Interviewer: An aspartate sits at the edge of a largely hydrophobic, helical patch on our target, an Hpt domain-containing protein from Oceanospirillaceae. Facing it is a 91-residue minibinder.

The target sequence is: MSTALASLKADFAATIGSVLNLDTMERLLEDTSIDFLPSLIEVFEAESAQRVENIQKNLAEKDYAALSVEAHSLKGTSATFGAEALRSLSEKIEKSAKTGDYDLVDSLVPEVPAKLEAVLDALQQFSAKLNA

The starting binder, our first template, is: SDEDEIDLEEFGLEVLEGWAEEDPNFEILVIMVKHFILKHRRVLKRSDRIRERFKRDFRQFLKDNKGGGFFDVLEELREVLRKNRKAIEAQ

Predicted complex (target, then binder):
């Protein structure tokens, strides 16, 4: 797959690579095509925004079962792009909601918007560098 | 050339196109499958074994993933295509 990505990994490592696992991104592009990356990022942005909105609503309503389902979804989506910090945070939220550690859920959910923003920013930078 | 064309209806792609009618995000997956079939069309036309393997795997994918979330379904499709690409390359 993408000789362009292979040659850019060293350049990416200290910035984009701190947010996205670049080997995971390389495999995603091998499977889907570099041409689909802008479309995949748009789907990611829309779906993750919806998951975050739902998580915040579930927290306000204290519907931790629904919150856990949404966090599970965000975890899987984050894994697709190798966004490990967001994946790990989502996993902790999912598990804490399932086990009744609601104080931990309350403390973790506020971290989600900033981590999602970092992922979106990294994806936009990644796309821009591959298309340059 | 028309001689290199392959009948996409043979593969049951209309089922996935139906999912895309309800959720346009699935059009990405339709295009991925079309791309795979067209890229490997000569092998898929020449080899009944490879073609029937792919058809079987893809139909099972459709059965197993109806109603799934976009990225979950994408991951399953990636696996189906990867396995079948390896089978083609092993020719």
């Amino acid at each position: 797959m993408s000789t362009a990505l292979a040659s850019l990994k060293a350049d990416f490592a200290a910035t984009i690579g701190s947010v996205l696992n670049l080997d995971t991104m390389e495999r995603l592009l091998e499977d889907t095509s570099i041409d689909f990356l802008p479309s995949l990022i748009e789907v990611f942005e829309a779906e993750s925004a919806q998951r975050v909105e739902n998580i915040q609503k579930n927290l306000a309503e204290k519907d931790y079962a629904a919150l856990s389902v949404e966090a599970h979804s965000l975890k899987g989506t984050s894994a697709t792009f190798g966004a490990e910090a967001l994946r790990s945070l989502s996993e902790k939220i999912e598990k804490s909601a399932k086990t009744g550690d609601y104080d931990l859920v309350d403390s973790l959910v506020p971290e989600v918007p900033a981590k999602l923003e970092a992922v979106l920013d990294a994806l936009q930078q990644f796309s821009a560098k591959l298309n340059a | 050339s028309d001689e290199d064309e392959i009948d996409l209806e043979e593969f049951g792609l209309e089922v996935l196109e139906g999912w895309a009618e309800e959720d346009p995000n699935f059009e990405i997956l339709v295009i991925m499958v079309k791309h795979f079939i067209l890229k490997h069309r000569r092998v898929l036309k020449r080899s009944d074994r490879i073609r029937e393997r792919f058809k079987r795997d893809f139909r099972q994918f459709l059965k197993d993933n109806k109603g799934g979330g976009f990225f979950d379904v994408l991951e399953e499709l990636r696996e189906v295509l990867r396995k079948n690409r390896k089978a083609i390359e092993a020719q």

How do they meet?

Designer: Every structure and binding outcome here comes from computational prediction, not measurement. That aspartate, target D31, forms salt bridges with R78 and R85 on binder helix 4. From the same helix, F70 and F71 reach the patch around target L40, V43, F44 and F81, while E75 hydrogen-bonds to target T80. Binder helix 2 lies along target T32, F36, S39, L40 and V43.

Interviewer: What does F70V/L74E do in binder helix 4?

Designer: Predicted binding is much weaker. Binder F70 rests on target L40 and V43 in the template, and L74 grazes target L28, T32 and L40. The new design has no reliable placement. Shrinking one side chain and putting a charge near leucines could both cost hydrophobic packing.

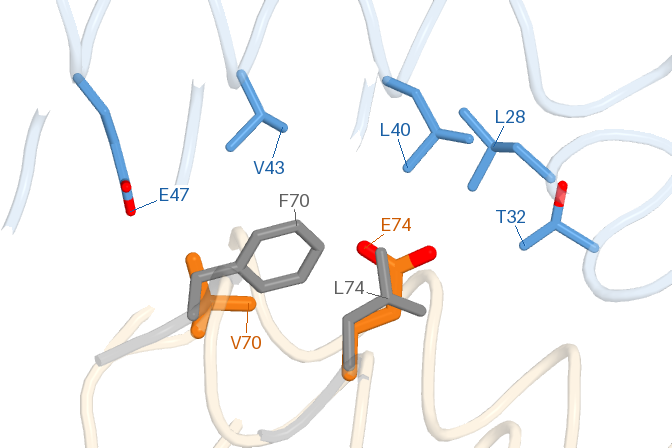
F70V/L74E is overlaid on the template's pose, with old side chains gray, new ones orange, and target L28, T32, L40 and V43 blue. Throughout, dashed lines are the polar contacts of just the one model drawn; the text goes by what most predictions agree on, which may be fewer bonds.

Interviewer: How does H35F/F71W fare?

Designer: The modelled interface deteriorates. In the template, binder H35 on helix 2 has no consistent partner, whereas F71 nestles among target V43, F44, E47, T77, T80 and F81. Both rings grow, but the resulting pose is uncertain, and I cannot blame either mutation individually.

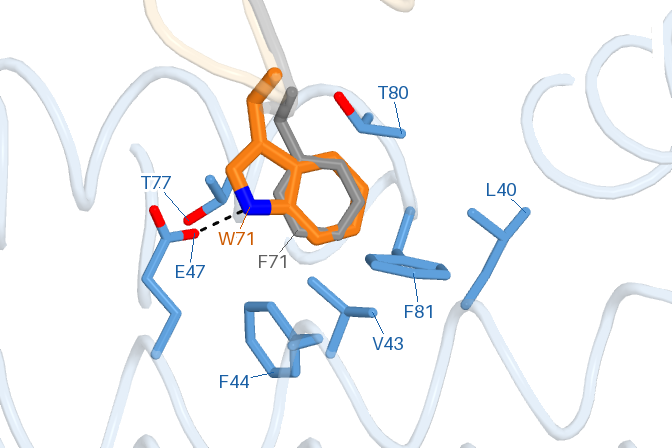
Binder F71W is shown with target L40, V43, F44, E47, T77, T80 and F81.

Interviewer: And F71D alone?

Designer: It is predicted to destabilize the complex. No dependable pose emerges, but aspartate removes the ring that meets target F44 and F81, and would bring a negative charge near target E47. Lost packing and repulsion are both plausible.

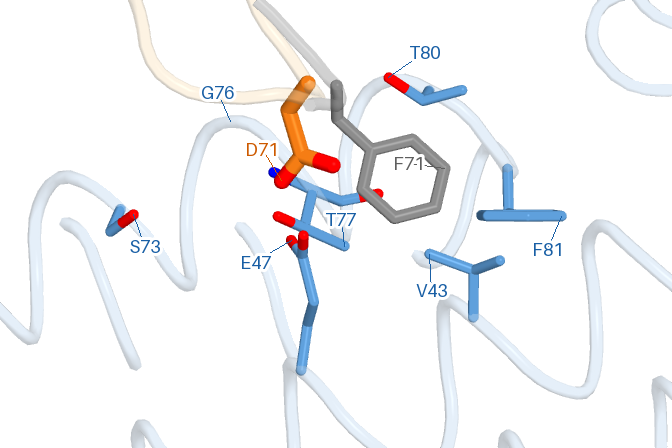
F71D is placed on the template's pose beside target V43, E47, T77 and F81.

Interviewer: What about F70W/R78K, which keeps each side chain's class?

Designer: The modelled interface deteriorates sharply. The template's R78 lies against target L28 and pairs with target D31. Lysine keeps the charge but lacks arginine's broad, flat tip, while tryptophan might crowd target L40 and V43. Without a trustworthy pose, both ideas remain inferences.

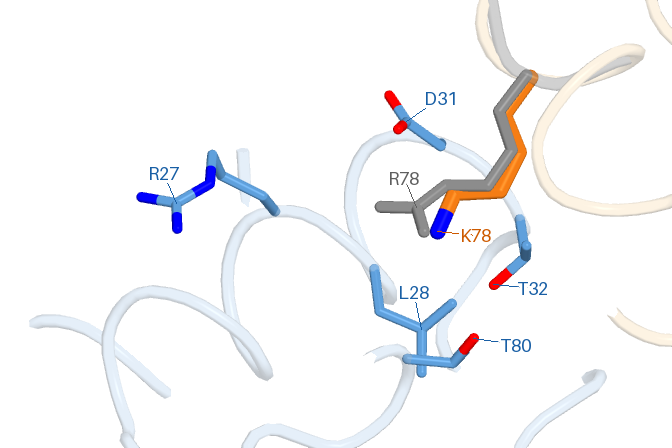
R78K is overlaid on the template's pose near target L28, D31 and T32.

Interviewer: What happens with F71H?

Designer: Predicted binding is weaker, and the new contacts are unresolved. Histidine retains a ring, but a smaller, more polar one, which probably suits the surface around target V43, F44 and F81 less well than phenylalanine does.

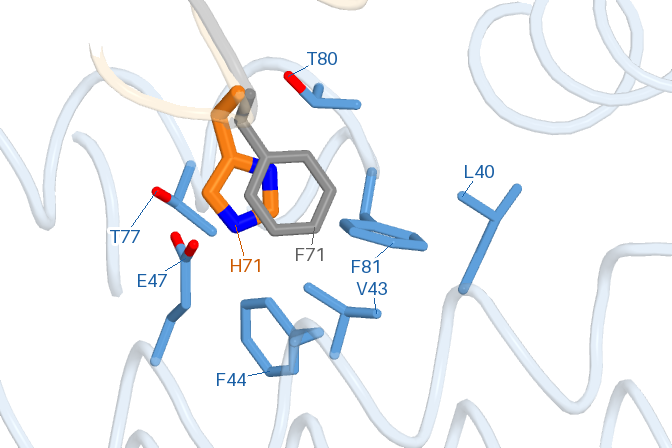
F71H appears on the template's pose among target V43, F44, E47 and F81.

Interviewer: How about R78F/R85P, both in binder helix 4?

Designer: The pair is predicted to destabilize the complex. Neither replacement can keep the arginines' salt bridges to target D31, and proline may also disrupt the helix. The design lacks a clear binding position, and these possible costs cannot be separated.

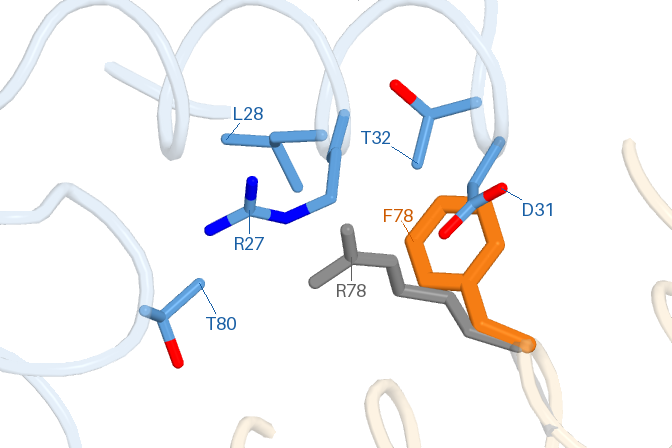
R78F is set on the template's pose with target R27, L28, D31 and T32.

Interviewer: What comes of N25D/E75H?

Designer: Far weaker predicted binding. Binder N25, on helix 2, originally touches target V43, and E75 hydrogen-bonds to target T80. Aspartate would put a charge beside a nonpolar group, and histidine may miss the hydrogen bond, though the pose is too uncertain to confirm either.

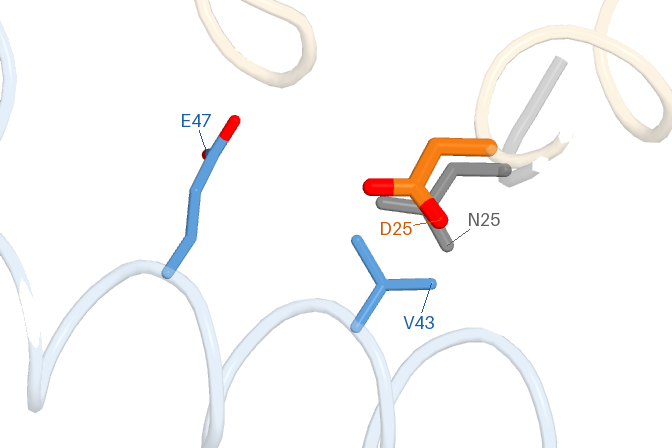
Binder N25D is shown beside target V43 and E47.

Interviewer: And M32I/R78M?

Designer: Here the modelled interface deteriorates greatly, leaving no credible pose. The template's M32, on helix 2, contacts target T32. Isoleucine stays hydrophobic, whereas methionine at binder position 78 cannot form a salt bridge with target D31. I suspect the lost charge, but this pair does not isolate it.

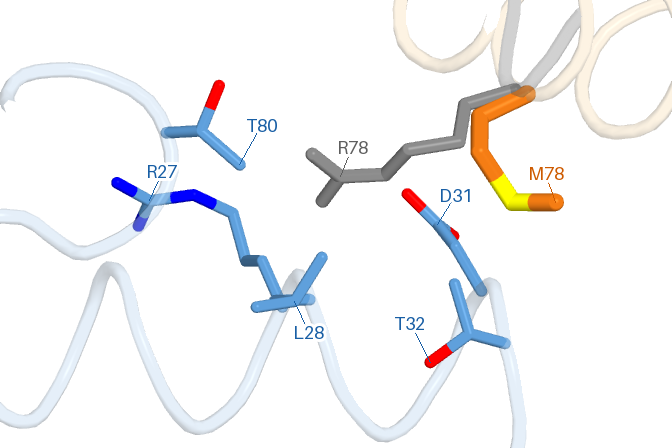
R78M is laid onto the template's pose near target L28, D31 and T32.

Interviewer: What does E75L do by itself?

Designer: It is predicted to destabilize the complex severely. Binder E75 both leans on target T80 and hydrogen-bonds to it, and leucine's side chain can offer only packing. Its actual contacts are unclear, but the result suggests that polarity matters here.

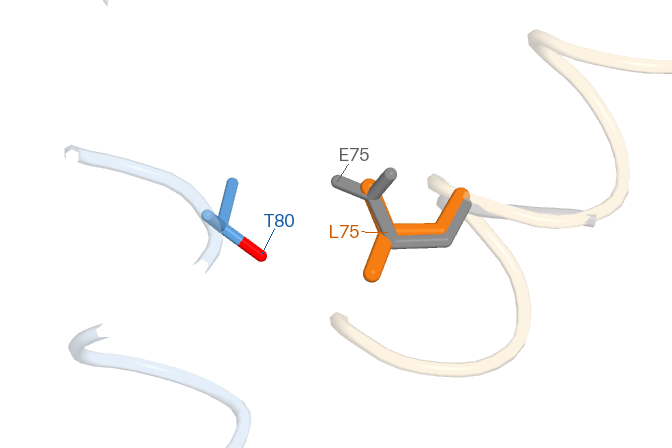
E75L is overlaid on the template's pose next to target T80.

Interviewer: How does the design with F71N compare?

Designer: Predicted binding is much weaker, with no settled placement. A short, polar amide probably cannot cover target F44, F81 and their neighbours as the ring does. Since asparagine is neutral, charge repulsion cannot explain every loss at this position.

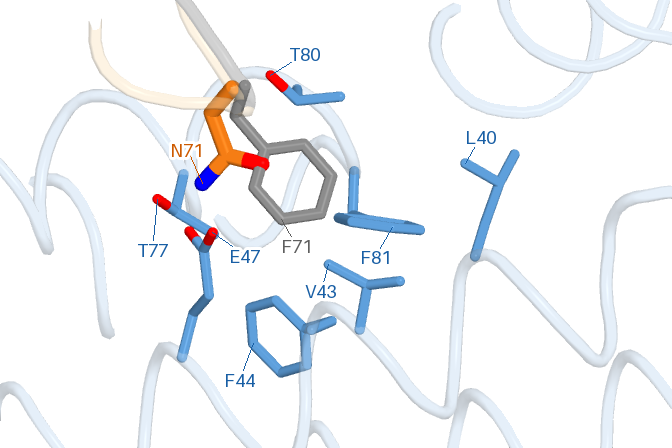
F71N sits on the template's pose amid target V43, F44, T77 and F81.

Interviewer: What about a positive charge there, F71R?

Designer: The modelled interface deteriorates badly. Arginine could in principle pair with target E47, but no reliable pose supports that. It seems a poor substitute for an aromatic ring against target V43, F44 and F81.

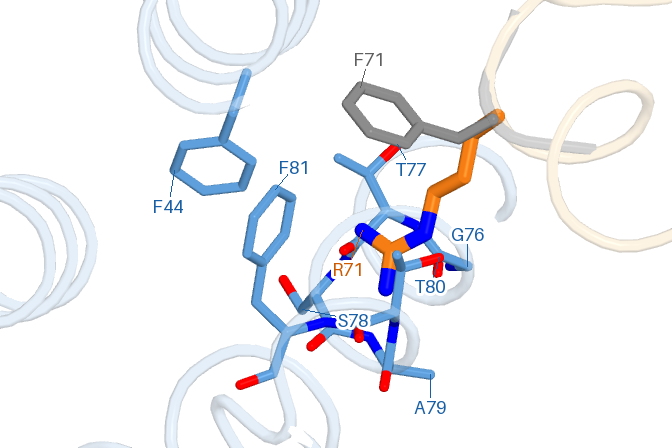
F71R is placed on the template's pose with target F44, T77, T80 and F81.

Interviewer: Suppose the binder carries E75A/R78A?

Designer: Predicted binding is weaker, so the starting design remains the template. Alanines can supply neither the hydrogen bond to target T80 nor the salt bridge to target D31. That probably explains the loss, although the new arrangement is uncertain.

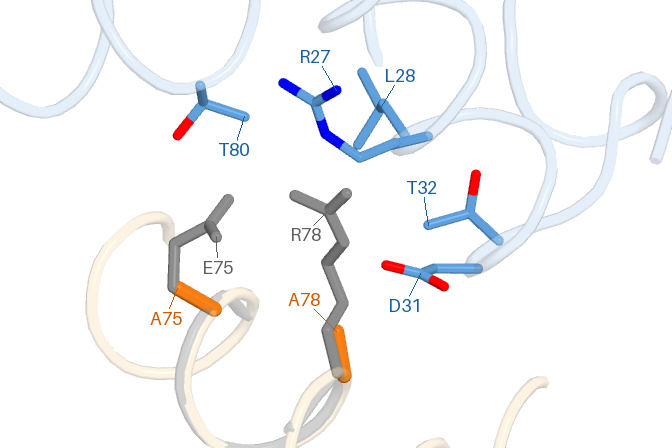
E75A/R78A is overlaid on the template's pose near target L28, D31, T32 and T80.

Interviewer: What about M32I/R53A?

Designer: The modelled interface improves, and this design becomes the template. Binder I32 keeps methionine's contact with target T32 and adds target F36. Binder H35 now meets that ring too, and R78 reaches target T32, while binder I28 loses target L40. Binder position 53, on helix 3, has no steady contact before or after. Better packing around target F36 is a plausible cause, but neither mutation can take sole credit.

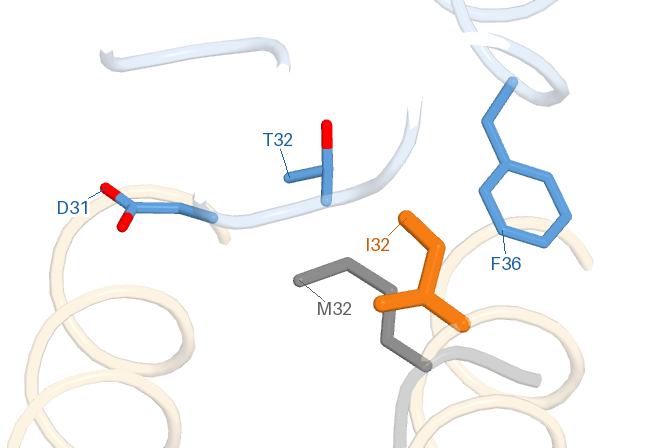
Binder M32I is shown with target D31, T32 and F36.

Interviewer: On that template, what does R78A do?

Designer: It is predicted to destabilize the complex greatly. Arginine spans target L28, D31 and T32, whereas alanine touches only D31 and forms no salt bridge. The binder shifts, and its E75 loses the hydrogen bond to target T80. This suggests that R78 helps position the helix as well as supplying charge.

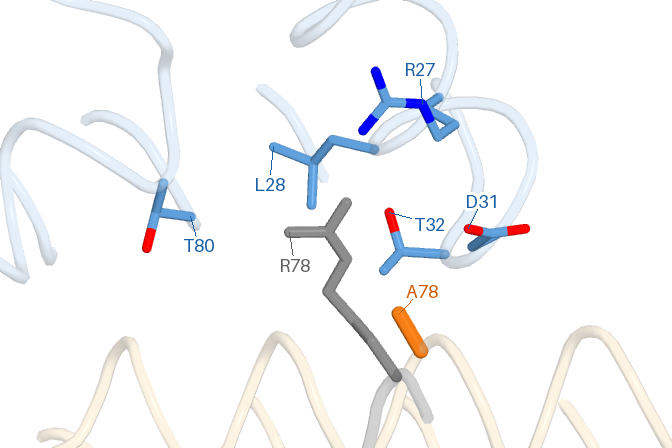
Binder R78A appears with target R27, L28, D31, T32 and T80.

Interviewer: And I31N, in binder helix 2?

Designer: Predicted binding is much stronger, and the mutation joins the template. Both isoleucine and asparagine lie against target F36, so the contacts do not explain the gain. A polar side chain might suit a partly exposed position, but that is conjecture.

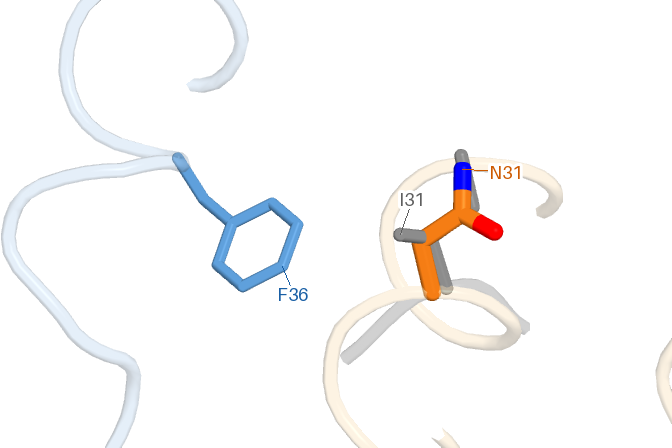
Binder I31N is shown against target F36.

Interviewer: How does E22N/I32M fare?

Designer: Predicted binding is essentially unchanged, and the template stays. Binder position 22, on helix 1, has no lasting target contact either way. The restored methionine touches target T32 and F36 just as isoleucine does, and binder L74 picks up target L40. Either hydrophobic residue seems acceptable at binder position 32 in this setting.

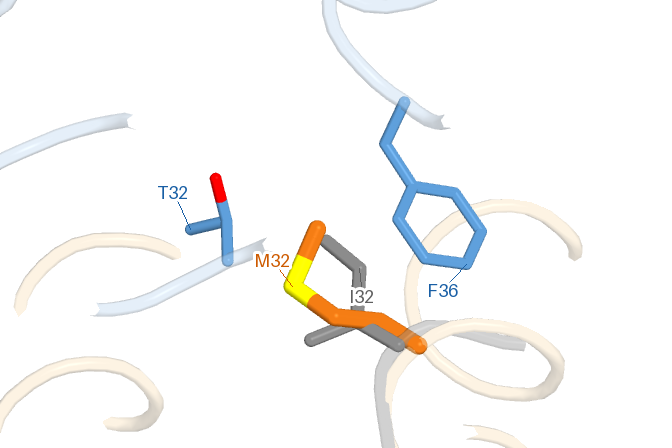
Binder I32M is shown beside target T32 and F36.

Interviewer: What happens with I32M/F71W?

Designer: The modelled interface holds about level, so neither mutation is kept. Binder W71 retains the packing against target V43, F44, T77, T80 and F81, adds target L40, and hydrogen-bonds to target E47. Binder M32 and L74 also reach target L40, yet the extra contacts bring no clear gain. Tryptophan apparently fits here, so size alone is unlikely to explain the H35F/F71W result.

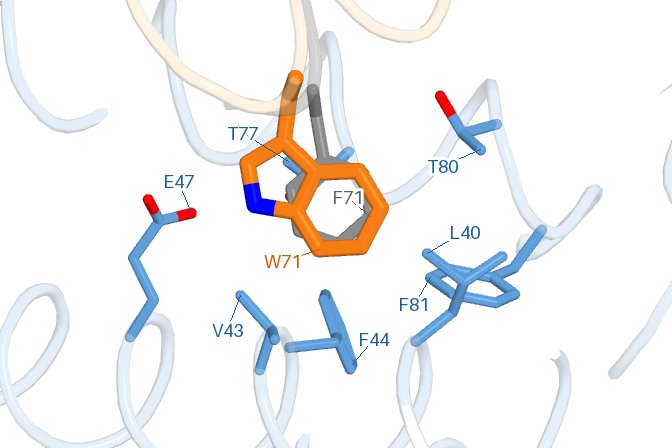
Binder F71W is drawn among target L40, V43, F44, E47, T77, T80 and F81.

Interviewer: Which design comes out best overall?

Designer: The one carrying I31N/M32I/R53A. Its predicted binding is far stronger than the starting design's, and its interface is modelled with confidence.

Its sequence is: SDEDEIDLEEFGLEVLEGWAEEDPNFEILVNIVKHFILKHRRVLKRSDRIREAFKRDFRQFLKDNKGGGFFDVLEELREVLRKNRKAIEAQ

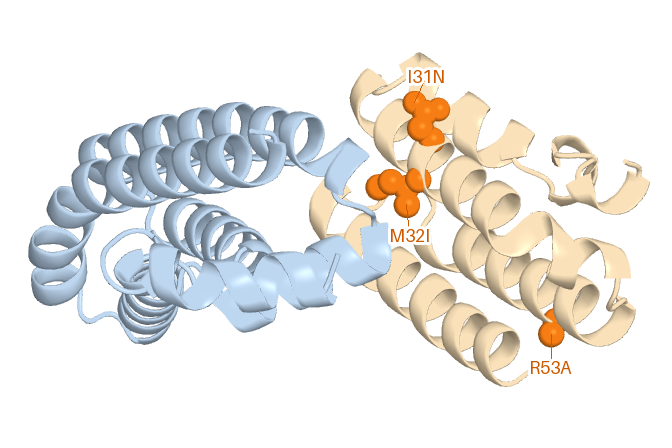
The whole final complex shows the target in pale blue and the binder in pale orange, with the I31N/M32I/R53A side chains as orange spheres.

Interviewer: So what does this target want from a binder?

Designer: The predictions favor an aromatic anchor with polar support along helix 4. Binder position 71 suits a large hydrophobic ring against target F44 and F81: phenylalanine, or tryptophan in at least one setting. Beside it, binder F70 covers target L40 and V43, though no single mutation tests its role. Binder E75 supplies the hydrogen bond to target T80, and R78 the salt bridge to target D31, joined in the best design by binder R82 and R85.

On helix 2, the favored arrangement gathers binder N31, H35 and a hydrophobic residue at 32 around target F36, with asparagine much preferred to isoleucine at 31. The predictions argue against smaller polar or charged side chains at binder position 71, leucine at 75, and giving up the arginine at 78.